A minibinder's interface with a bacterial diphosphokinase

The surface this binder covers is a patchwork of exposed loops and short stretches of helix, where leucine, isoleucine and valine sit among acidic and polar side chains. It belongs to 2-amino-4-hydroxy-6-hydroxymethyldihydropteridine diphosphokinase, an enzyme of folate synthesis, here from Gammaproteobacteria. The structures and binding effects below are model predictions, so experiments might show something different.

The target sequence: MAQVFLGIGSNTDREKHIRAGLKAIAKSFTWQQRSRIFRSASVGFSGSDFYNLVVEVITNLSVTEVLAECKRIEQENGRIPGSAKFSPRTLDIDVLLYDDVIREQQPQLPRGEILENAFVLWPLAEIAGHHLHPLLNVSYEQLWEQYQQTHKDSPQQLEPISDTSWLEG

The starting design, a 70-residue minibinder: MLKDNLTGEEREMIAKASQAAYQKYLADVVASGGDRKLERKLTKKFYRQALKDYRELFKQFGVRDKNVLR

Here is the predicted structure of the unmutated complex.
Amino acid sequence: MAQVFLGIGSNTDREKHIRAGLKAIAKSFTWQQRSRIFRSASVGFSGSDFYNLVVEVITNLSVTEVLAECKRIEQENGRIPGSAKFSPRTLDIDVLLYDDVIREQQPQLPRGEILENAFVLWPLAEIAGHHLHPLLNVSYEQLWEQYQQTHKDSPQQLEPISDTSWLEG
Amino acid sequence: MLKDNLTGEEREMIAKASQAAYQKYLADVVASGGDRKLERKLTKKFYRQALKDYRELFKQFGVRDKNVLR
């Protein structure tokens, strides 16, 4: 059984697509927990705010099989029901970690966005704070603290959302 | 010929090297002044160097590298 952390994001019909995405993840993998859902301000002219979270699952699938399954879920559950419409940003599912695996080929593991983006690192540290980054040997809790220091003069606007009742429907 | 486990000293050397590389990366990110495109490049450069150092240290110690997928 491998422990896998998935980064989930959406900025288009985000409640609908995240709800569908999480249901699909729970069918494909053995669900463990999720972080809070965070809202981040849209970068650029007219984009909607993103919702982001991290999910922990356990699976017997290999790294390659997990990657393929996440891509399948993106393609199938990012679509609006009854529509042929599909958008690349309706549902993003990124494999952040697969046990202590260090993967050289793309997509890289541990995923580089863990170090770059508060909307990945904060939710990851929330549910995996005591886990060590396989290359750095620093906990995700410590990485989040250091991230906030290094970005104190250009912080990403990021906050947890309070209403998650839409996941129940 | 390859051993399966790092000694305590070997673990400390890997941690020290990892931490030194990470501190340089953080300094470079601060110097980038919030330039997200530059930060992404620094992160990729850091990952490449960290992996190279990891492999070189495991090779030097004669320890089997169990976690890296090539």

The binder's first helix lies across target L136, L143, Q146 and T150. Its second helix runs past target H151, E116, L115 and L135 toward E104, and its tail loop pairs with the target backbone at I102 and E104. Each variant is made from the running best, initially the starting design, and compared with it. Every replacement is in the binder.

R36K changes a second-helix arginine that hydrogen bonds to target N117 and the backbone of E116. Engineered into the running best, it is predicted to preserve binding. Lysine keeps the positive charge and the backbone bond but lets go of target N117, which suggests that this contact is dispensable. The starting design stays.

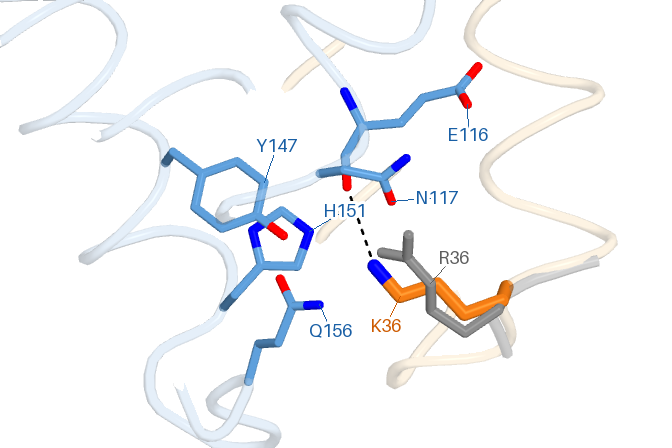
R36K beside target E116, N117, Y147 and H151, with the old side chain in gray, the new one in orange and target residues in blue. Only one of the repeated predictions is pictured each time, with dashes for its possible hydrogen bonds; a bond that most other predictions lack is treated as absent in the text.

S18G/A50L alters both helices. Binder S18, on the first, bonds to the backbone of target L135 and rests against L136, while binder A50, on the second, only grazes target L135. The modelled outcome is a complex about as stable as before, and the pair is not kept. Glycine gives up nearly all of the serine's contact, while the new leucine meets both target leucines. The changes may offset each other, or neither may matter much.

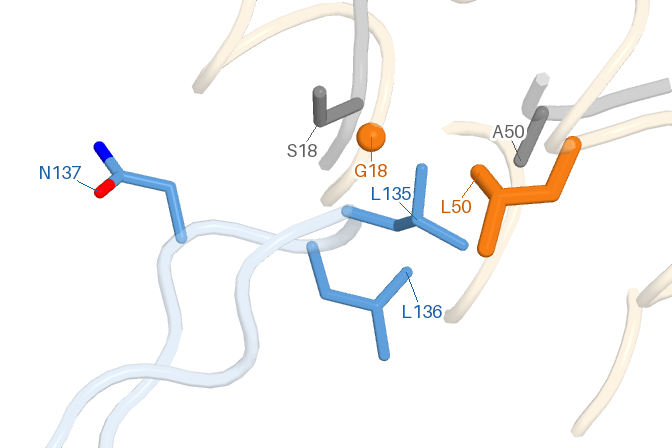
S18G/A50L with target L135, L136 and N137.

L26Y/A50M enlarges that same alanine along with L26, a first-helix residue lying against target Q146 and T150. Were the binder to take on both, the expected result would be a loss of binding. The tyrosine reaches target L115, Y147 and H151, and the methionine meets target L136. Meanwhile, binder R36 and E39 lose their hydrogen bonds to the target. The added bulk may disturb the fit, though neither replacement can be blamed alone.

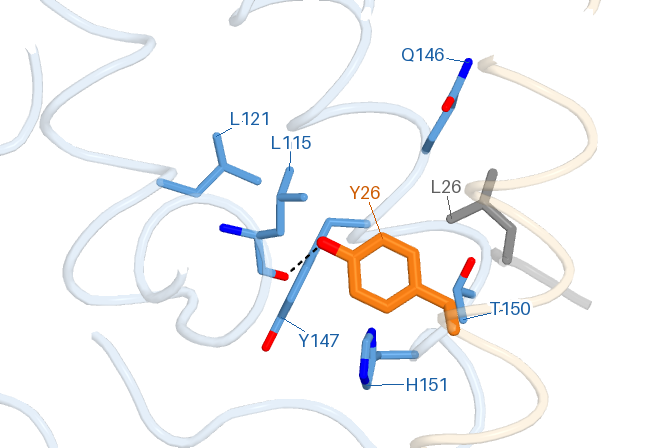
L26Y among target L115, Q146, Y147, T150 and H151.

Y47F/A50T combines another replacement at position 50 with removal of a hydroxyl from the second helix. Binder Y47 touches target Q108, P110, G112, L115 and L135, and hydrogen bonds to H133 and the backbone of R111. In this variant the predicted interaction is preserved, and the running best stays. Phenylalanine retains target Q108 and L135, and threonine also leans on L135. The tyrosine's hydrogen bonds seem unnecessary, at least in this pairing.

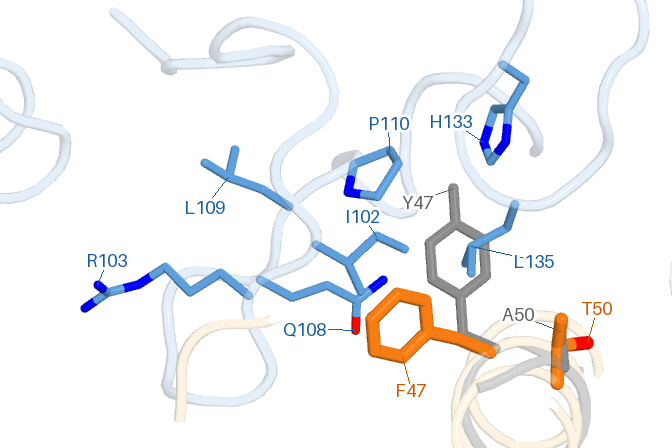
Y47F/A50T near target Q108, P110, H133 and L135.

F46L/Y47N replaces that tyrosine and its aromatic neighbor, binder F46, which sits against target L115 and L136. Built into the running best, the pair tightens predicted binding and is carried forward. Leucine holds on to target L136, asparagine makes only glancing contact, and binder S18 shifts its backbone partner from target L135 to L136. These sparser contacts do not explain the gain, and the credit cannot be divided between the replacements.

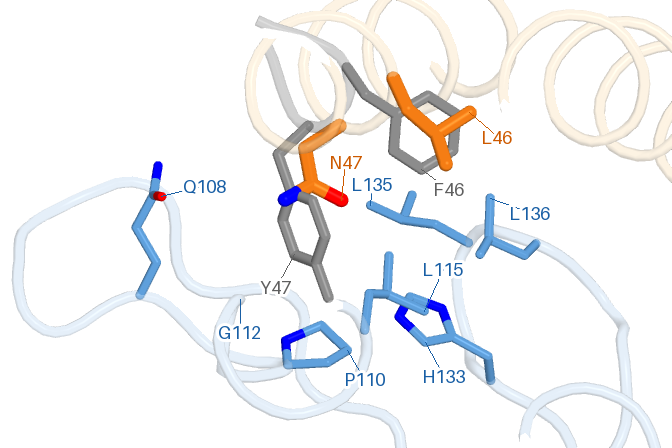
F46L/Y47N with target P110, G112, L115, H133, L135 and L136.

Y25E puts an acid in place of a first-helix tyrosine that just brushes target L115. The computed outcome is a strongly destabilized complex. The binder can no longer be placed reliably on the target, so there are no new contacts to interpret. The tyrosine may support the binder's own fold, or a negative charge may be poorly tolerated beside a target leucine.

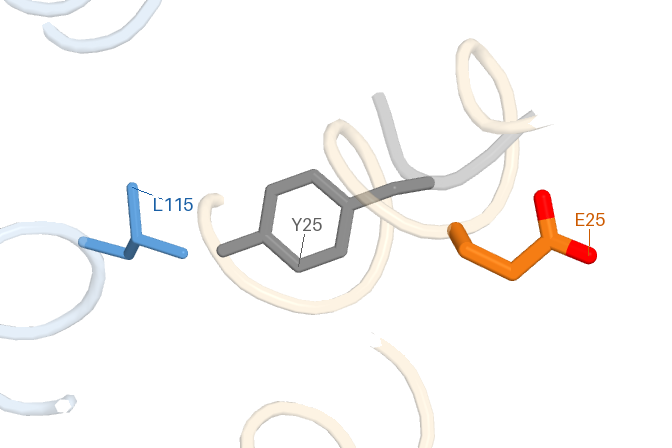
Y25E next to target L115.

L26K/V30A changes two nonpolar first-helix residues, the leucine that touches target Q146 and T150 and a valine that also touches T150. If the binder took on this pair, it would suffer a large predicted loss of binding. Lysine hydrogen bonds to target Q146, but neither new residue holds T150. Uncovering that patch is a plausible cause, as is the added charge, and this variant does not separate them.

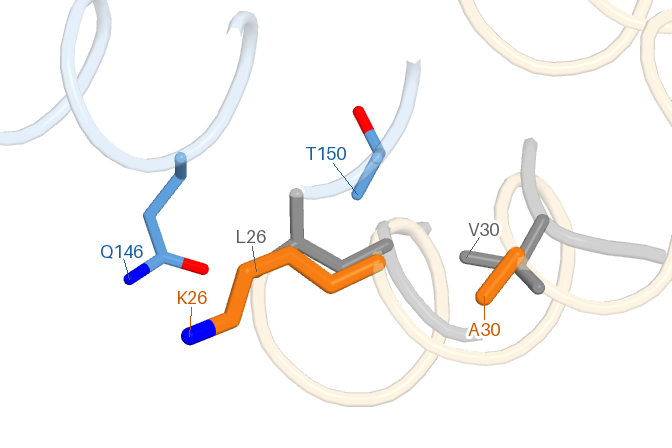
L26K/V30A facing target Q146 and T150.

R36T shortens the arginine that, in the starting design, bonds to target E116 and N117. The modelled interaction is preserved in this variant, and the running best keeps its arginine. Threonine finds no lasting contact with the target, so position 36 appears to contribute little.

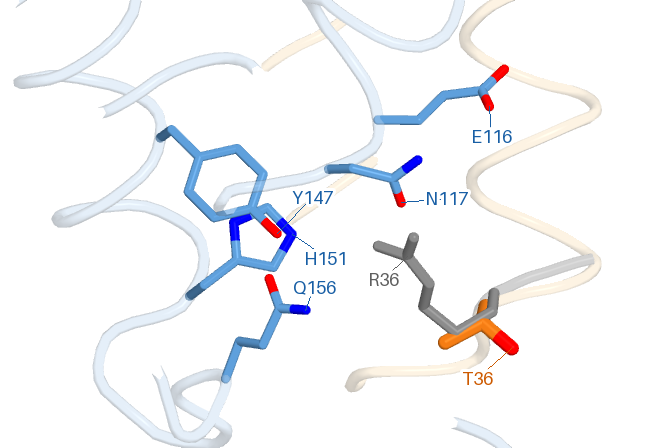
R36T with target E116, N117, Y147 and H151.

S18N enlarges a serine that now nestles against target L136 and hydrogen bonds to its backbone and to target N137. Introduced into the running best, it loosens predicted binding. Asparagine exchanges those contacts for a bond to the backbone of target L135. Its larger polar group may be awkward to accommodate against this leucine-bearing loop.

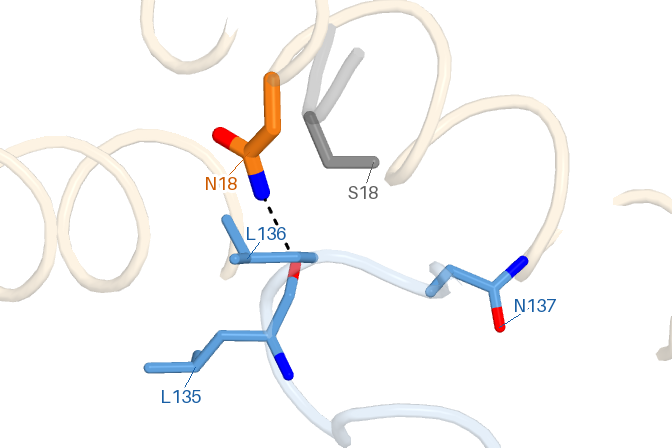
S18N beside target L135, L136 and N137.

S18M replaces the same serine, with its bonds to target L136 and N137, by a flexible nonpolar side chain. The predicted outcome is essentially unchanged stability, and serine stays. Methionine lies against target L135 and L136 without those hydrogen bonds. Neither size nor lost bonds alone, then, seems to account for the asparagine result.

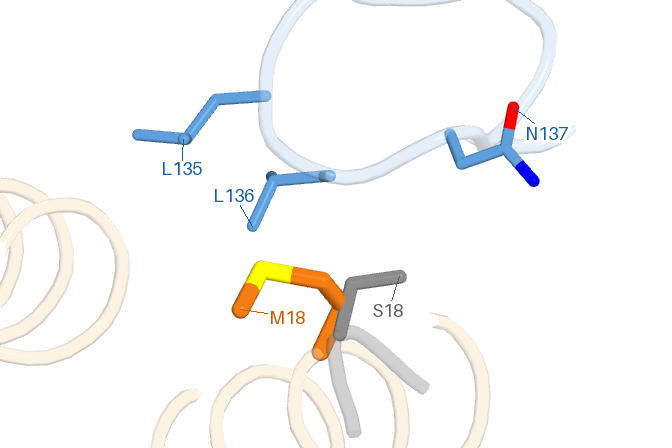
S18M beside target L135, L136 and N137.

E39R/N67S acts at opposite ends of the interface. Binder E39, on the second helix, touches and hydrogen bonds to target H151, while binder N67, in the tail, contacts target D100 and pairs backbones with I102. Were the binder to adopt both, binding would be expected to weaken. Arginine still touches target H151 but without the bond, and serine loses the backbone pairing. Either loss could matter, and new salt bridges from binder R40 and K44 to target E116 apparently do not compensate.

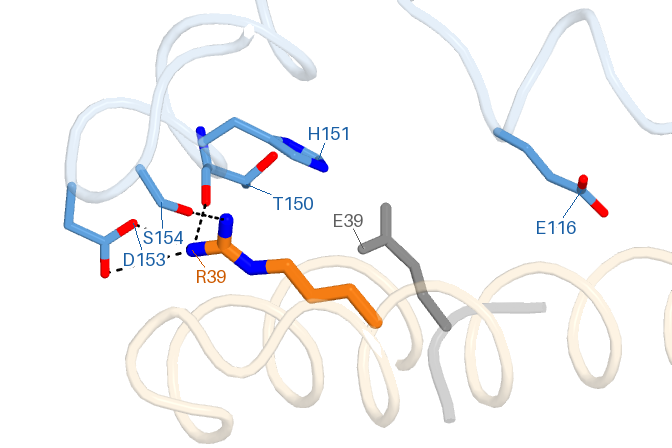
E39R near target E116, T150, H151 and D153.

N47F returns a ring to a position where asparagine only skims target G112, L115 and L135. In this variant the predicted interaction is strengthened, and it becomes the running best. Phenylalanine settles against target I102, E104, Q108 and L135, although binder L69 loses its backbone bond to target E104. The ring probably fills space between the target loops that asparagine leaves open.

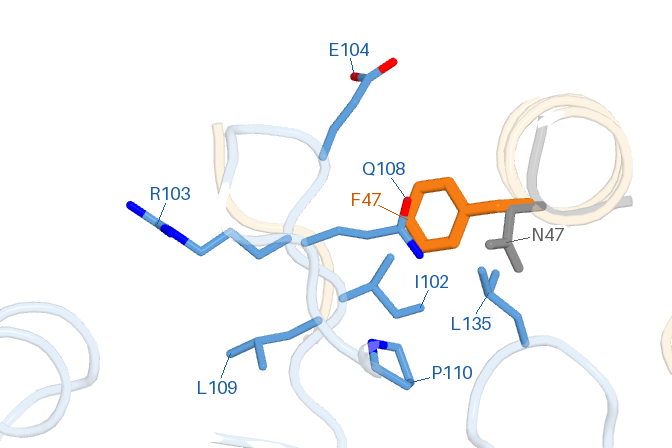
N47F among target I102, E104, Q108 and L135.

L26T puts a smaller, uncharged residue in place of the leucine on target Q146 and T150. Engineered into the running best, it leaves computed binding about the same and is not retained. Threonine touches only target Q146. Position 26 can apparently give up target T150, at least while binder V30 remains.

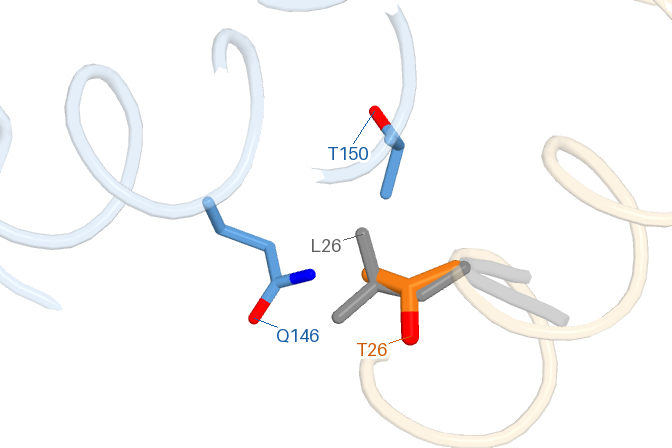
L26T facing target Q146 and T150.

Y54R replaces a second-helix tyrosine that rests on target I102 and L135. The modelled outcome is a more stable complex, and the replacement joins the running best. Arginine stays against target I102 and adds a hydrogen bond to the backbone of target P134. It likely suits this spot because its long stem can cover nonpolar surface while its tip reaches a backbone carbonyl.

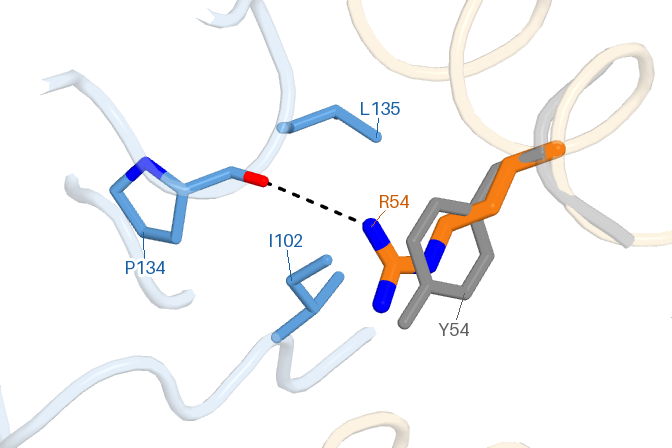
Y54R with target I102, P134 and L135.

R36F/L69F changes the arginine, now bonded to target Y147 and H151, and a tail leucine that touches target V101 and pairs backbones with I102. Taking on both would bring no real change in predicted binding, so neither is kept. Binder F36 meets target V43, while binder F69 keeps the leucine's contacts and regains the backbone bond to target E104. The tail's reliance on backbone pairing may explain its tolerance of another nonpolar side chain.

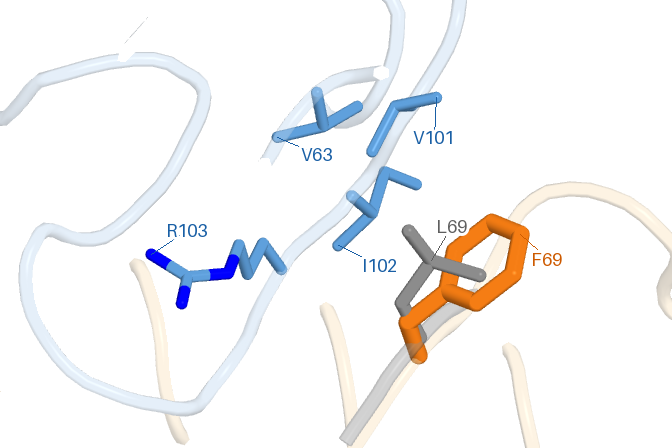
L69F near target V63, V101, I102 and R103.

R36P trades the arginine and its bonds to target Y147 and H151 for a rigid proline. The computed interaction is preserved in this variant, and the running best is unchanged. Proline makes no persistent target contact, again suggesting that little depends on this side chain.

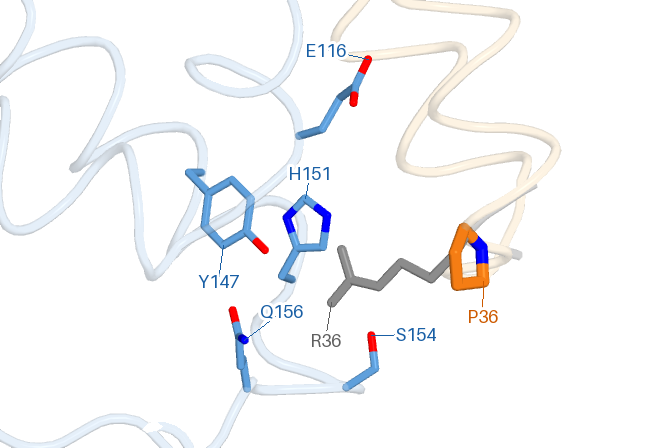
R36P with target E116, Y147, H151 and S154.

S18G removes the side chain of a serine that now touches target L136 and bonds to N137 and the backbones of L135 and L136. Placed in the running best, it is predicted to preserve binding, and serine stays. Glycine scarcely reaches the target leucines, but binder Q19 and Y22 gain contacts with the same loop, which may make up the difference.

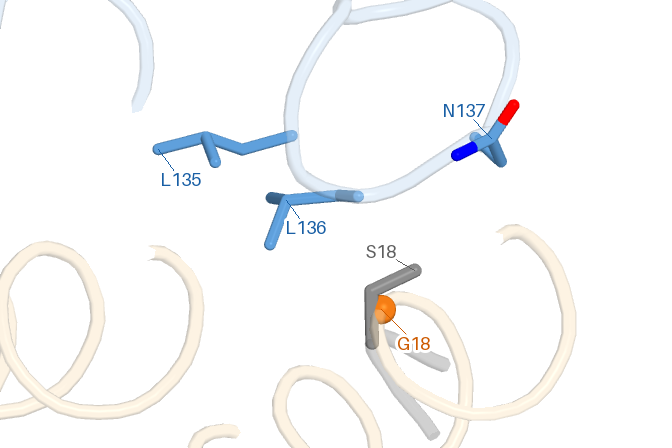
S18G beside target L135, L136 and N137.

The best design overall carries F46L/Y47F/Y54R, with position 47 passing through asparagine on the way. It is predicted to bind far better than the start, with a confidently modelled interface.

Its sequence: MLKDNLTGEEREMIAKASQAAYQKYLADVVASGGDRKLERKLTKKLFRQALKDRRELFKQFGVRDKNVLR

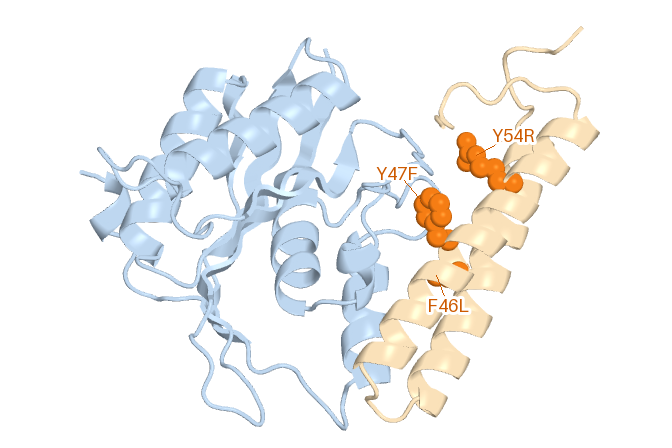
The whole final complex, with the target in pale blue, the binder in pale orange and the F46L/Y47F/Y54R side chains as orange spheres.

The predictions favor a binder whose second helix fits against the target loops around I102 and L135. Phenylalanine at binder position 47 does better than asparagine, and arginine at 54 does better than tyrosine, probably by combining contact on target I102 with a bond to the P134 backbone. Leucine at binder position 46 covers target L136 in the best design, though its separate contribution is unknown.

Around that core, the predictions favor keeping binder Y25, uncharged residues at binder positions 26 and 30 over target Q146 and T150, binder E39 beside target H151, and a tail paired with the backbone of target I102. They argue against glutamate at 25 and the combinations L26K/V30A, L26Y/A50M and E39R/N67S. Binder position 18 accepts serine, glycine or methionine but fares worse with asparagine, while position 36 tolerates every replacement tried, despite the hydrogen bonds its arginine makes.